# Fitting an antibody to the helical face of an ABM domain

The surface this antibody covers is mostly helical, with a hydrophobic patch alongside glutamines and glutamates. It belongs to an ABM domain-containing protein from Campylobacterota. All structures and binding outcomes here are computed predictions, untested by experiment.

Target: MVYCIAEFKAKKGKEDELFNILKALETSTHEENGCIQYKVMRKIESPFAEGEHYGIVFNEIWESKEIFETHCQMPYIVQFFQQQCLDKSGLVEKWNVNLFE

Starting Fv: VH: QVQLVQSGAEVKKPGSSVKVSCKASGGTLIIHTVGWVRQAPGQGLEWVGSVFALFSITNYARKFQGRVTITADKSSNIAYMELTSLRFEDTAVYYCARAMPLSPDSKRPYYYSGFDVWGQGTTVTVSS VL: QSALTQPPSASGSPGQSVTISCTGTYNDGRGFKPVSWYQQHAGKVPKLMIFEDSKRPSGVPDRFSGSKSGNTASLTVSGLQAEDEADYYCSSPTYPPRTLVFGGGTKLTVL

Co-folded model of the target and the binder:
């Protein structure tokens, strides 16, 4: 089991649009072999939270690290990163992907 | 239009290491798999390993596992292959190559869609 | 790692068709195994001729065709020309996932 927290911070005024784009990745990702969970979530108010939050999180569970790495190379995942994270016209200000066991 | 330019030829002694560079121009490596393929004199093509640059995901042929490190520097658009504990049989031309982009409509894992752009090759000679 | 088996040589006369085989375990239930074909003239870098079993990159003549059936992939060169004399290599993903193998190569001679 590998657990992934993928954080995305939208550019100013773009959070709703980015959330919808990220939500659209769920359908194809759920069809991938070894995807146990793949859910985009939006931060809500929390009295326990401290520091900066990116605002949008994927909560992911994969059968193995190798399966997660295969997911990272799926064309629709690569296209999302190219268009939204790497292109200066994209909606993502910053992102961070962490793995847990 | 994309070109891959590799570092120059190397002459190394057994037991030493070599690091070959592969710089892309006219396009990016960051969203691509970069493979390293070698060819010993008079021999066929042999895959050494690859890196998917965006996430630094690497895979190596079993025979090189433990001796090879393949990396990519996203900011400079350069990939590297380092081979350690050199042996006489490591004498070869080492190519870098870029895999073709996958179609966004594909539901299949990105393994290798074919290497459509090749570097000029780097001759590594291991001699005492 | 799994081998791809090619004949060491093949030959034909100008205008004929030649087929080069690449035998491997393409249909073993372990996922997608696209076959690529490369042409290499002596002293030159390899050139991609076929990818994903049968697709041609831009600039590759349609007299080069690829197919795959069962455990055999094939490169067919029709209308053979003198410049087709080269070494030809197949490649495909293998197990474990995201690893790759090349065939041993076939020297094509144009008689």
């Amino acid at each position: 089991m590998v657990y992934c927290i993928a954080e995305f911070k939208a550019k100013k005024g773009k959070e709703d649009e980015l959330f919808n784009i990220l939500k659209a990745l769920e359908t194809s990702t759920h069809e991938e072999n070894g995807c146990i969970q793949y859910k985009v979530m939006r931060k809500i108010e929390s009295p326990f939270a401290e520091g900066e939050h990116y605002g949008i999180v994927f909560n992911e569970i994969w059968e193995s690290k190798e399966i997660f790495e295969t997911h990272c190379q799926m064309p629709y995942i690569v296209q999302f990163f190219q268009q939204q994270c790497l292109d200066k016209s994209g909606l993502v200000e910053k992102w961070n992907v962490n793995l847990f066991e | 239009q994309v070109q891959l330019v590799q570092s120059g030829a190397e002459v190394k002694k057994p037991g030493s290491s070599v690091k070959v560079s592969c710089k892309a121009s006219g396009g990016t490596l960051i969203i691509h798999t970069v493979g390293w393929v070698r060819q010993a004199p008079g021999q066929g093509l042999e895959w050494v390993g690859s890196v998917f640059a965006l996430f630094s995901i690497t895979n190596y042929a079993r025979k090189f596992q433990g001796r090879v490190t393949i990396t990519a520097d996203k900011s400079s658009n350069i990939a590297y292959m380092e081979l350690t504990s050199l042996r006489f049989e490591d004498t070869a031309v080492y190519y870098c190559a870029r895999a073709m982009p996958l179609s966004p409509d594909s539901k299949r894992p990105y393994y290798y869609s074919g290497f459509d752009v090749w570097g000029q090759g780097t001759t590594v000679t291991v001699s005492s | 790692q799994s081998a791809l088996t090619q004949p060491p040589s093949a030959s034909g006369s100008p205008g004929q068709s030649v087929t080069i085989s690449c035998t491997g375990t393409y249909n073993d239930g372990r996922g997608f195994k696209p076959v690529s074909w490369y042409q290499q003239h002596a002293g030159k870098v390899p050139k991609l001729m076929i990818f994903e079993d049968s697709k041609r990159p831009s600039g590759v003549p349609d007299r080069f065709s690829g197919s795959k059936s069962g455990n055999t992939a094939s490169l067919t060169v029709s209308g053979l020309q003198a410049e087709d004399e080269a070494d030809y290599y197949c490649s495909s993903p293998t197990y474990p996932p995201r690893t790759l193998v090349f065939g041993g190569g076939t020297k094509l001679t144009v008689l």

Binder residues carry H: (heavy chain) or L: (light chain), and target residues have no prefix. Numbering is sequential along each chain. Each mutant is built from and compared with the working design, the best so far.

## H:P101->Q and L:R98->K

In CDR-H3, H:P101 has no lasting target contact. In CDR-L3, L:R98 forms a salt bridge with E69 and hydrogen bonds to T70 and the E66 backbone.

The mutant is predicted to bind more avidly than the starting design, and both substitutions are kept. H:Q101 hydrogen-bonds to Q82, while L:K98 holds E66 and E69 but releases T70. H:P109 also gains Q73, and H:Y110 gains P75 and V78. A better-seated CDR-H3 may explain the gain, though neither substitution is tested alone.

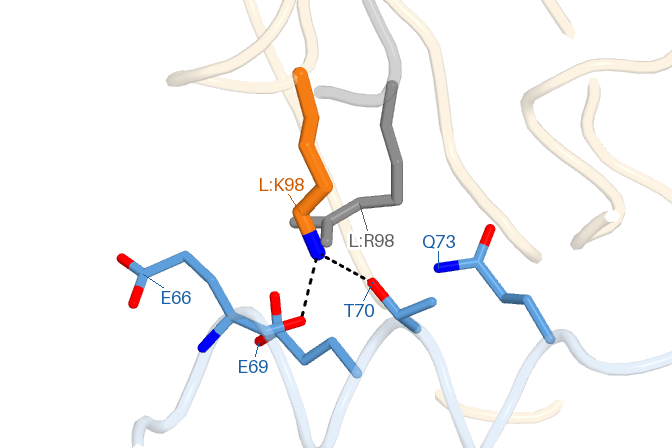
L:R98->K near E66, E69, T70 and Q73, with the old side chain gray, the new one orange and target residues blue. These views use one predicted model apiece and draw its polar contacts as dashes; the text counts only contacts that most of the models share.

## H:I30->W and H:F52->A

H:I30 in CDR-H1 grazes L86, while H:F52 in CDR-H2 lies against Q73 and V78.

Predicted affinity shows a steep decline from the working design. H:W30 rests on L86, but H:A52 reaches only Q73, which H:I57 now loses. Removing the ring probably leaves a gap over V78 that the tryptophan cannot offset.

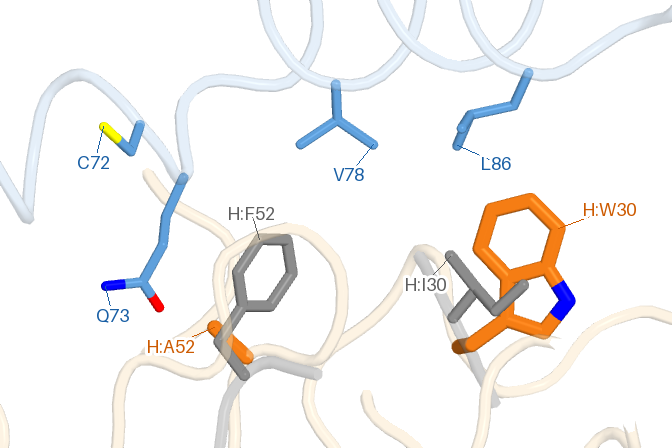
H:F52->A and H:I30->W with C72, Q73, V78 and L86.

## H:I57->Y, H:P104->Q and H:Y111->N

H:I57 in CDR-H2 spans E69 and Q73. In CDR-H3, H:P104 touches Q79, and H:Y111 covers T70 and Q73, hydrogen-bonding to T70.

These substitutions make the modelled interaction weaker. H:Q104 adds Y76 and a hydrogen bond to Q79, but H:Y57 loses Q73 and H:N111 loses T70. Those losses, with others at L86 and E66, seem to outweigh the additions.

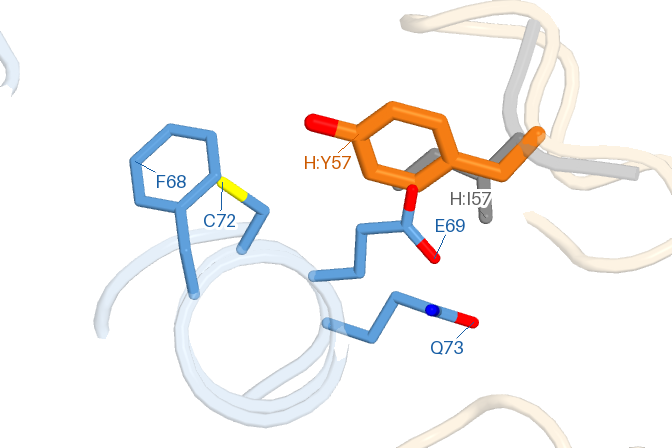
H:I57->Y beside F68, E69, C72 and Q73.

## H:F52->I, H:R108->G and H:P109->Y

H:F52 contacts Q73 and V78. In CDR-H3, H:R108 brushes M74 and P75, and H:P109 nestles against T70, Q73 and M74.

Incorporating this set is expected to reduce affinity. The binder shifts, H:I52 trades V78 for E69, and neither H:G108 nor H:Y109 holds the target. Adding glycine while removing proline may loosen the loop.

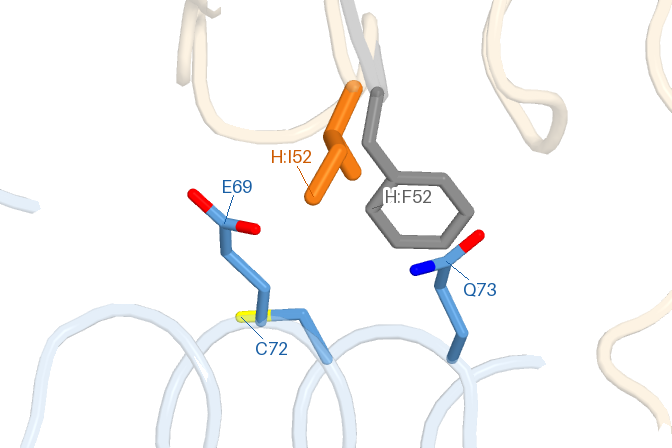
H:F52->I near E69, C72 and Q73, with the old binder overlaid on the new pose.

## H:L54->R, H:I57->K and L:R30->S

In CDR-H2, H:L54 sits on F81 and L86, and H:I57 on E69 and Q73. L:R30 in CDR-L1 skims N33.

This mutant probably binds far less strongly, according to the prediction. It finds no reliable placement, so its contacts cannot be read. One plausible cost is putting a charged arginine against hydrophobic F81 and L86.

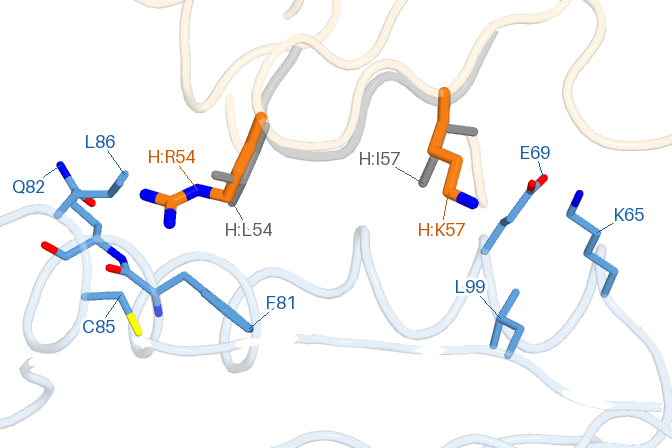
H:I57->K and H:L54->R overlaid on the earlier design's pose, near K65, E69, F81 and L86.

## H:S103->A, H:Y110->T and L:P93->F

In CDR-H3, H:S103 grazes P75, while H:Y110 covers Q73, P75 and V78 and shares a backbone hydrogen bond with Q73. L:P93 in CDR-L3 makes no consistent contact.

With these substitutions, predicted affinity climbs, and all three join the working design. H:T110 keeps P75 and the backbone bond, and adds a hydrogen bond to the Q73 backbone. Threonine's hydroxyl lies close to its own main chain, which may suit this tight approach, despite the loss of the V78 contact and L:K98's salt bridge. H:A103 and L:F93 gain no contacts but could help indirectly.

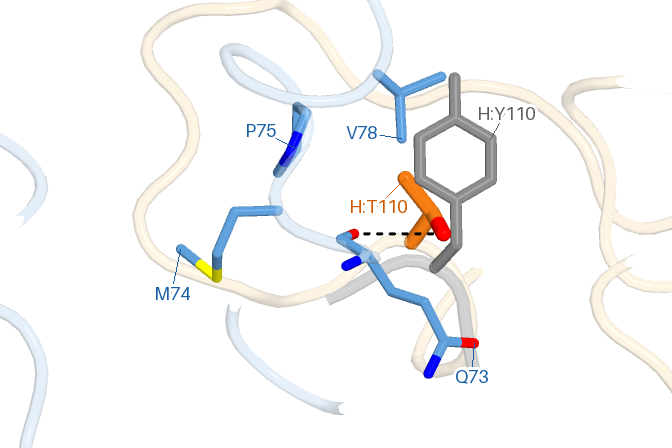
H:Y110->T with Q73, M74, P75 and V78.

## H:F55->L, H:K107->Q and L:R30->L

H:F55 in CDR-H2 fits against C72, F81 and W95. H:K107 in CDR-H3 forms a salt bridge with E31, and L:R30 now has no stable contact.

The mutant is predicted to bind much less avidly than the working design. H:L55 misses F81, and neutral H:Q107 merely brushes M74. Both the lost aromatic packing and the lost charge pair could contribute.

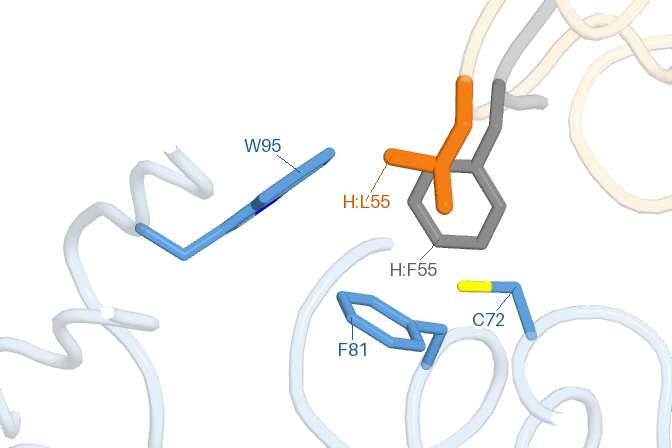
H:F55->L beside C72, F81 and W95.

## H:I57->F, H:S106->V and L:K98->F

H:I57 leans on E69 and Q73. H:S106 in CDR-H3 skims M74 and P75, and L:K98 now only just reaches E66.

Computed affinity shows no real departure from the working design, which stays in place. H:F57 retains E69 and Q73 and adds C72, H:V106 meets P75, and L:F98 has no lasting contact. Phenylalanine appears able to do isoleucine's job here.

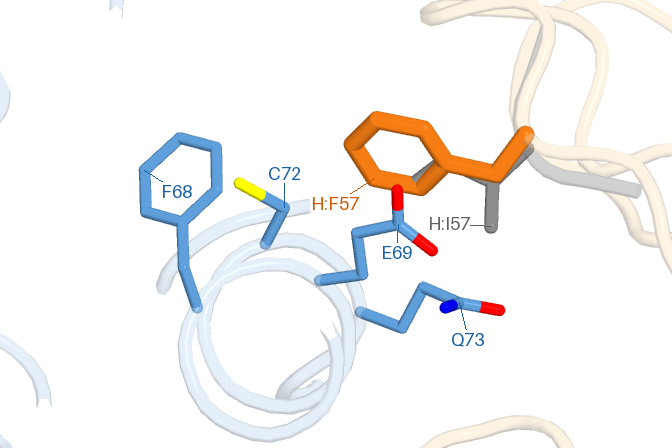
H:I57->F with F68, E69, C72 and Q73.

## H:A103->P and H:T110->A

H:A103 lightly touches P75. H:T110 rests on P75 and hydrogen-bonds to the Q73 backbone.

This pair makes the predicted interaction much weaker. H:P103 presses on P75 and H:A110 on T70 and Q73, but the hydrogen bonds to Q73 vanish, as does H:K107's salt bridge. Losing the hydroxyl, constraining the backbone with proline, or both may unseat CDR-H3.

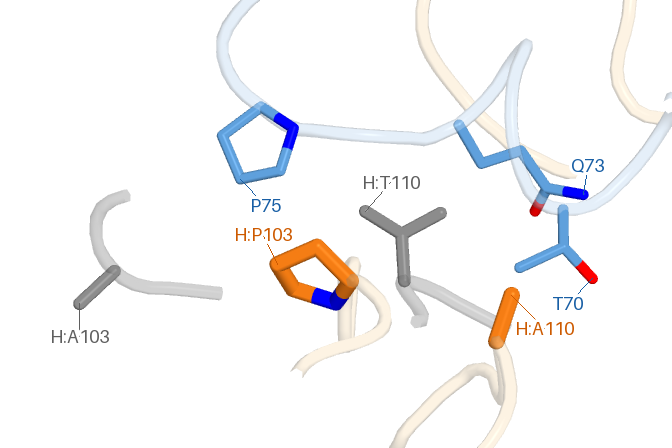
H:T110->A and H:A103->P near T70, Q73 and P75, with the old binder overlaid on the new pose.

## H:F55->H, H:S106->P and L:K98->F

H:F55 engages C72, F81 and W95. H:S106 makes glancing contact with M74 and P75, as L:K98 does with E66.

Incorporating these substitutions is expected to reduce affinity sharply. The pose moves, H:H55 loses W95, and neither H:P106 nor L:F98 grips the target. The E31 salt bridge and the backbone pairing with Q73 also break. Histidine may be too small and polar for this patch, and proline may distort CDR-H3.

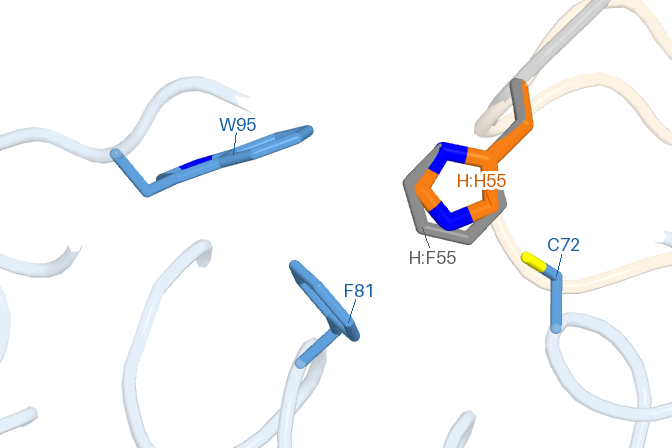
H:F55->H beside C72, F81 and W95.

## H:L102->F and L:R30->S

H:L102 in CDR-H3 lies against P75, while L:R30 has no regular partner.

In the model, this mutant binds about as strongly, and it is not carried forward. H:F102 still meets P75 and L:S30 remains unengaged, though H:P109 loses Q73. Either hydrophobic side chain seems adequate against the P75 ring.

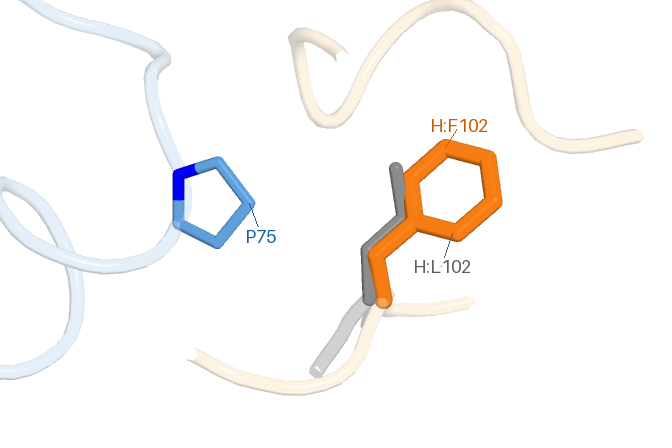
H:L102->F next to P75.

## H:I57->S and L:R30->L

H:I57 lies across E69 and Q73, and L:R30 makes no persistent contact.

With this pair, predicted affinity falls a long way. H:S57 keeps only E69, and L:L30 stays unengaged. New contacts from H:T33 to Q73 and H:L54 to W95 do not compensate. Serine is probably too small here, although an indirect light-chain effect remains possible.

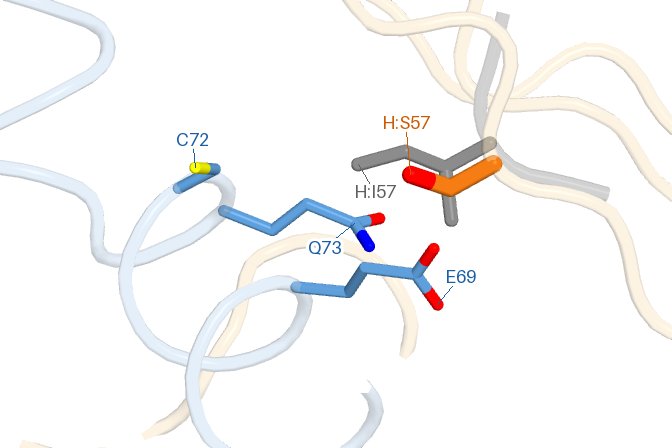
H:I57->S with E69, C72 and Q73.

## H:T33->Y, H:K107->H and H:Y111->N

H:T33 in CDR-H1 grazes Q73, H:K107 pairs with E31, and H:Y111 holds T70 and Q73.

The mutant is expected to bind far less avidly. H:Y33 gains nothing, H:H107 only brushes E31 and M74, and H:N111 loses T70. Histidine is mostly uncharged at neutral pH and asparagine is much shorter than tyrosine, which likely explains the missing salt bridge and hydrogen bond.

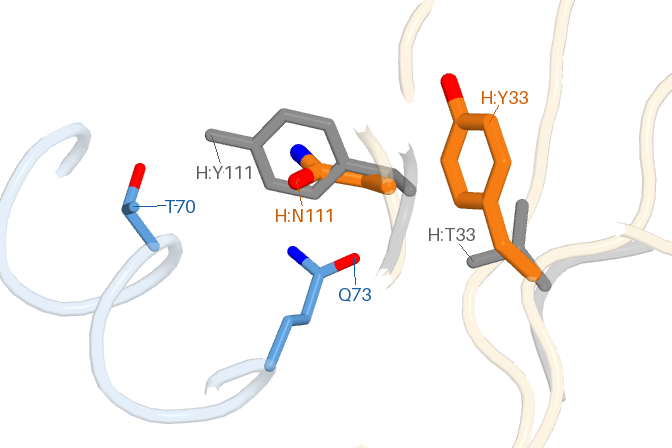
H:Y111->N and H:T33->Y near T70 and Q73.

## H:F52->N and H:A103->I

H:F52 covers Q73 and V78, while H:A103 just reaches P75.

Computed affinity shows a large decline. No dependable pose emerges, so contacts cannot explain it. A need for the ring at H:52 would fit the alanine and isoleucine mutants too, though each carries other substitutions.

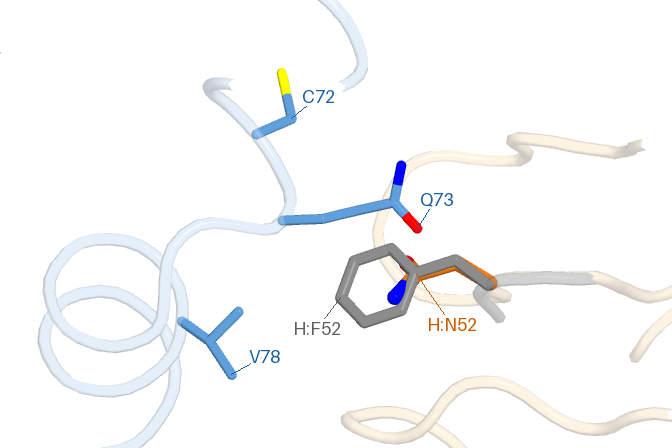
H:F52->N overlaid on the earlier design's pose, near C72, Q73 and V78.

## H:F55->Y and H:K107->F

H:F55 sits against C72, F81 and W95, and H:K107 balances the charge of E31.

These substitutions make the modelled interaction much weaker. H:Y55 loses W95, and H:L54 loses L86. H:F107 spreads over E31, E32, M74 and Y76 but cannot form a salt bridge. Broader contact apparently fails to repay the lost charge, the disturbed hydrophobic patch, or both.

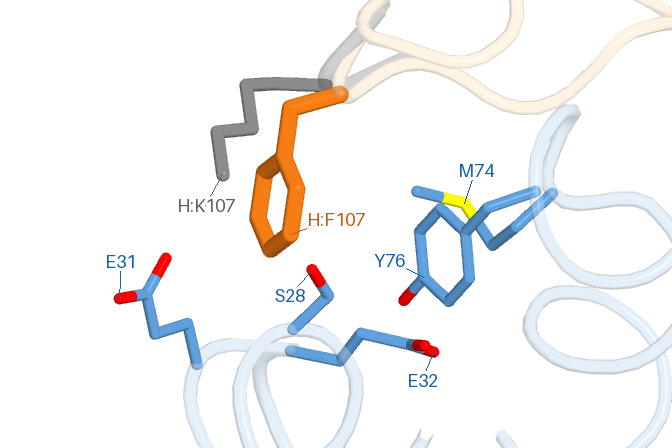
H:K107->F among S28, E31, E32, M74 and Y76.

## The resulting design

The best design carries H:P101->Q, H:S103->A, H:Y110->T, L:P93->F and L:R98->K. It is predicted to bind far better than the start, with moderate confidence in its interface.

Final Fv: VH: QVQLVQSGAEVKKPGSSVKVSCKASGGTLIIHTVGWVRQAPGQGLEWVGSVFALFSITNYARKFQGRVTITADKSSNIAYMELTSLRFEDTAVYYCARAMQLAPDSKRPTYYSGFDVWGQGTTVTVSS VL: QSALTQPPSASGSPGQSVTISCTGTYNDGRGFKPVSWYQQHAGKVPKLMIFEDSKRPSGVPDRFSGSKSGNTASLTVSGLQAEDEADYYCSSFTYPPKTLVFGGGTKLTVL

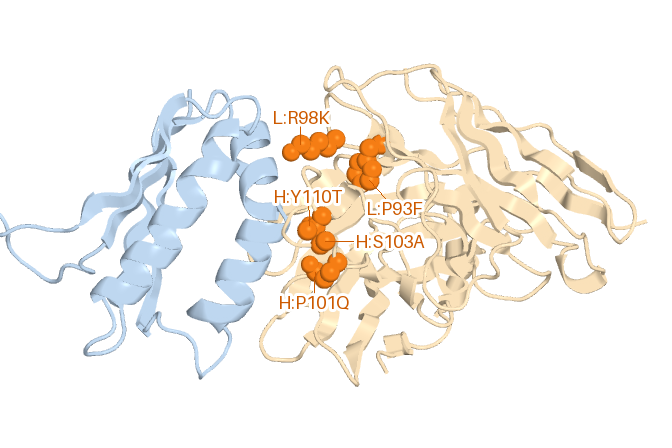
The whole final complex, with the target pale blue, the binder pale orange and side chains that differ from the start as orange spheres.

## What this target wants

The predictions favor an interface carried by the heavy chain, although every mutant combines substitutions, so individual preferences are inferred. CDR-H2 supplies hydrophobic bulk: phenylalanine at H:52 over Q73 and V78, leucine at H:54 on F81 and L86, and phenylalanine at H:55 against C72, F81 and W95. Isoleucine or phenylalanine suits H:57. In CDR-H1, the unvaried H:I31 covers V78 and Q82.

CDR-H3 supplies the polar anchors: lysine at H:107 for E31, threonine at H:110 for the Q73 backbone, and tyrosine at H:111 for T70. Prolines at H:104 and H:109, with leucine or phenylalanine at H:102, complete the packing.

The predictions disfavor smaller or more polar replacements for the CDR-H2 hydrophobic residues, loss of the charge at H:107, and new prolines at H:103 or H:106. Extra contacts elsewhere do not appear to make up for losing the CDR-H3 anchors.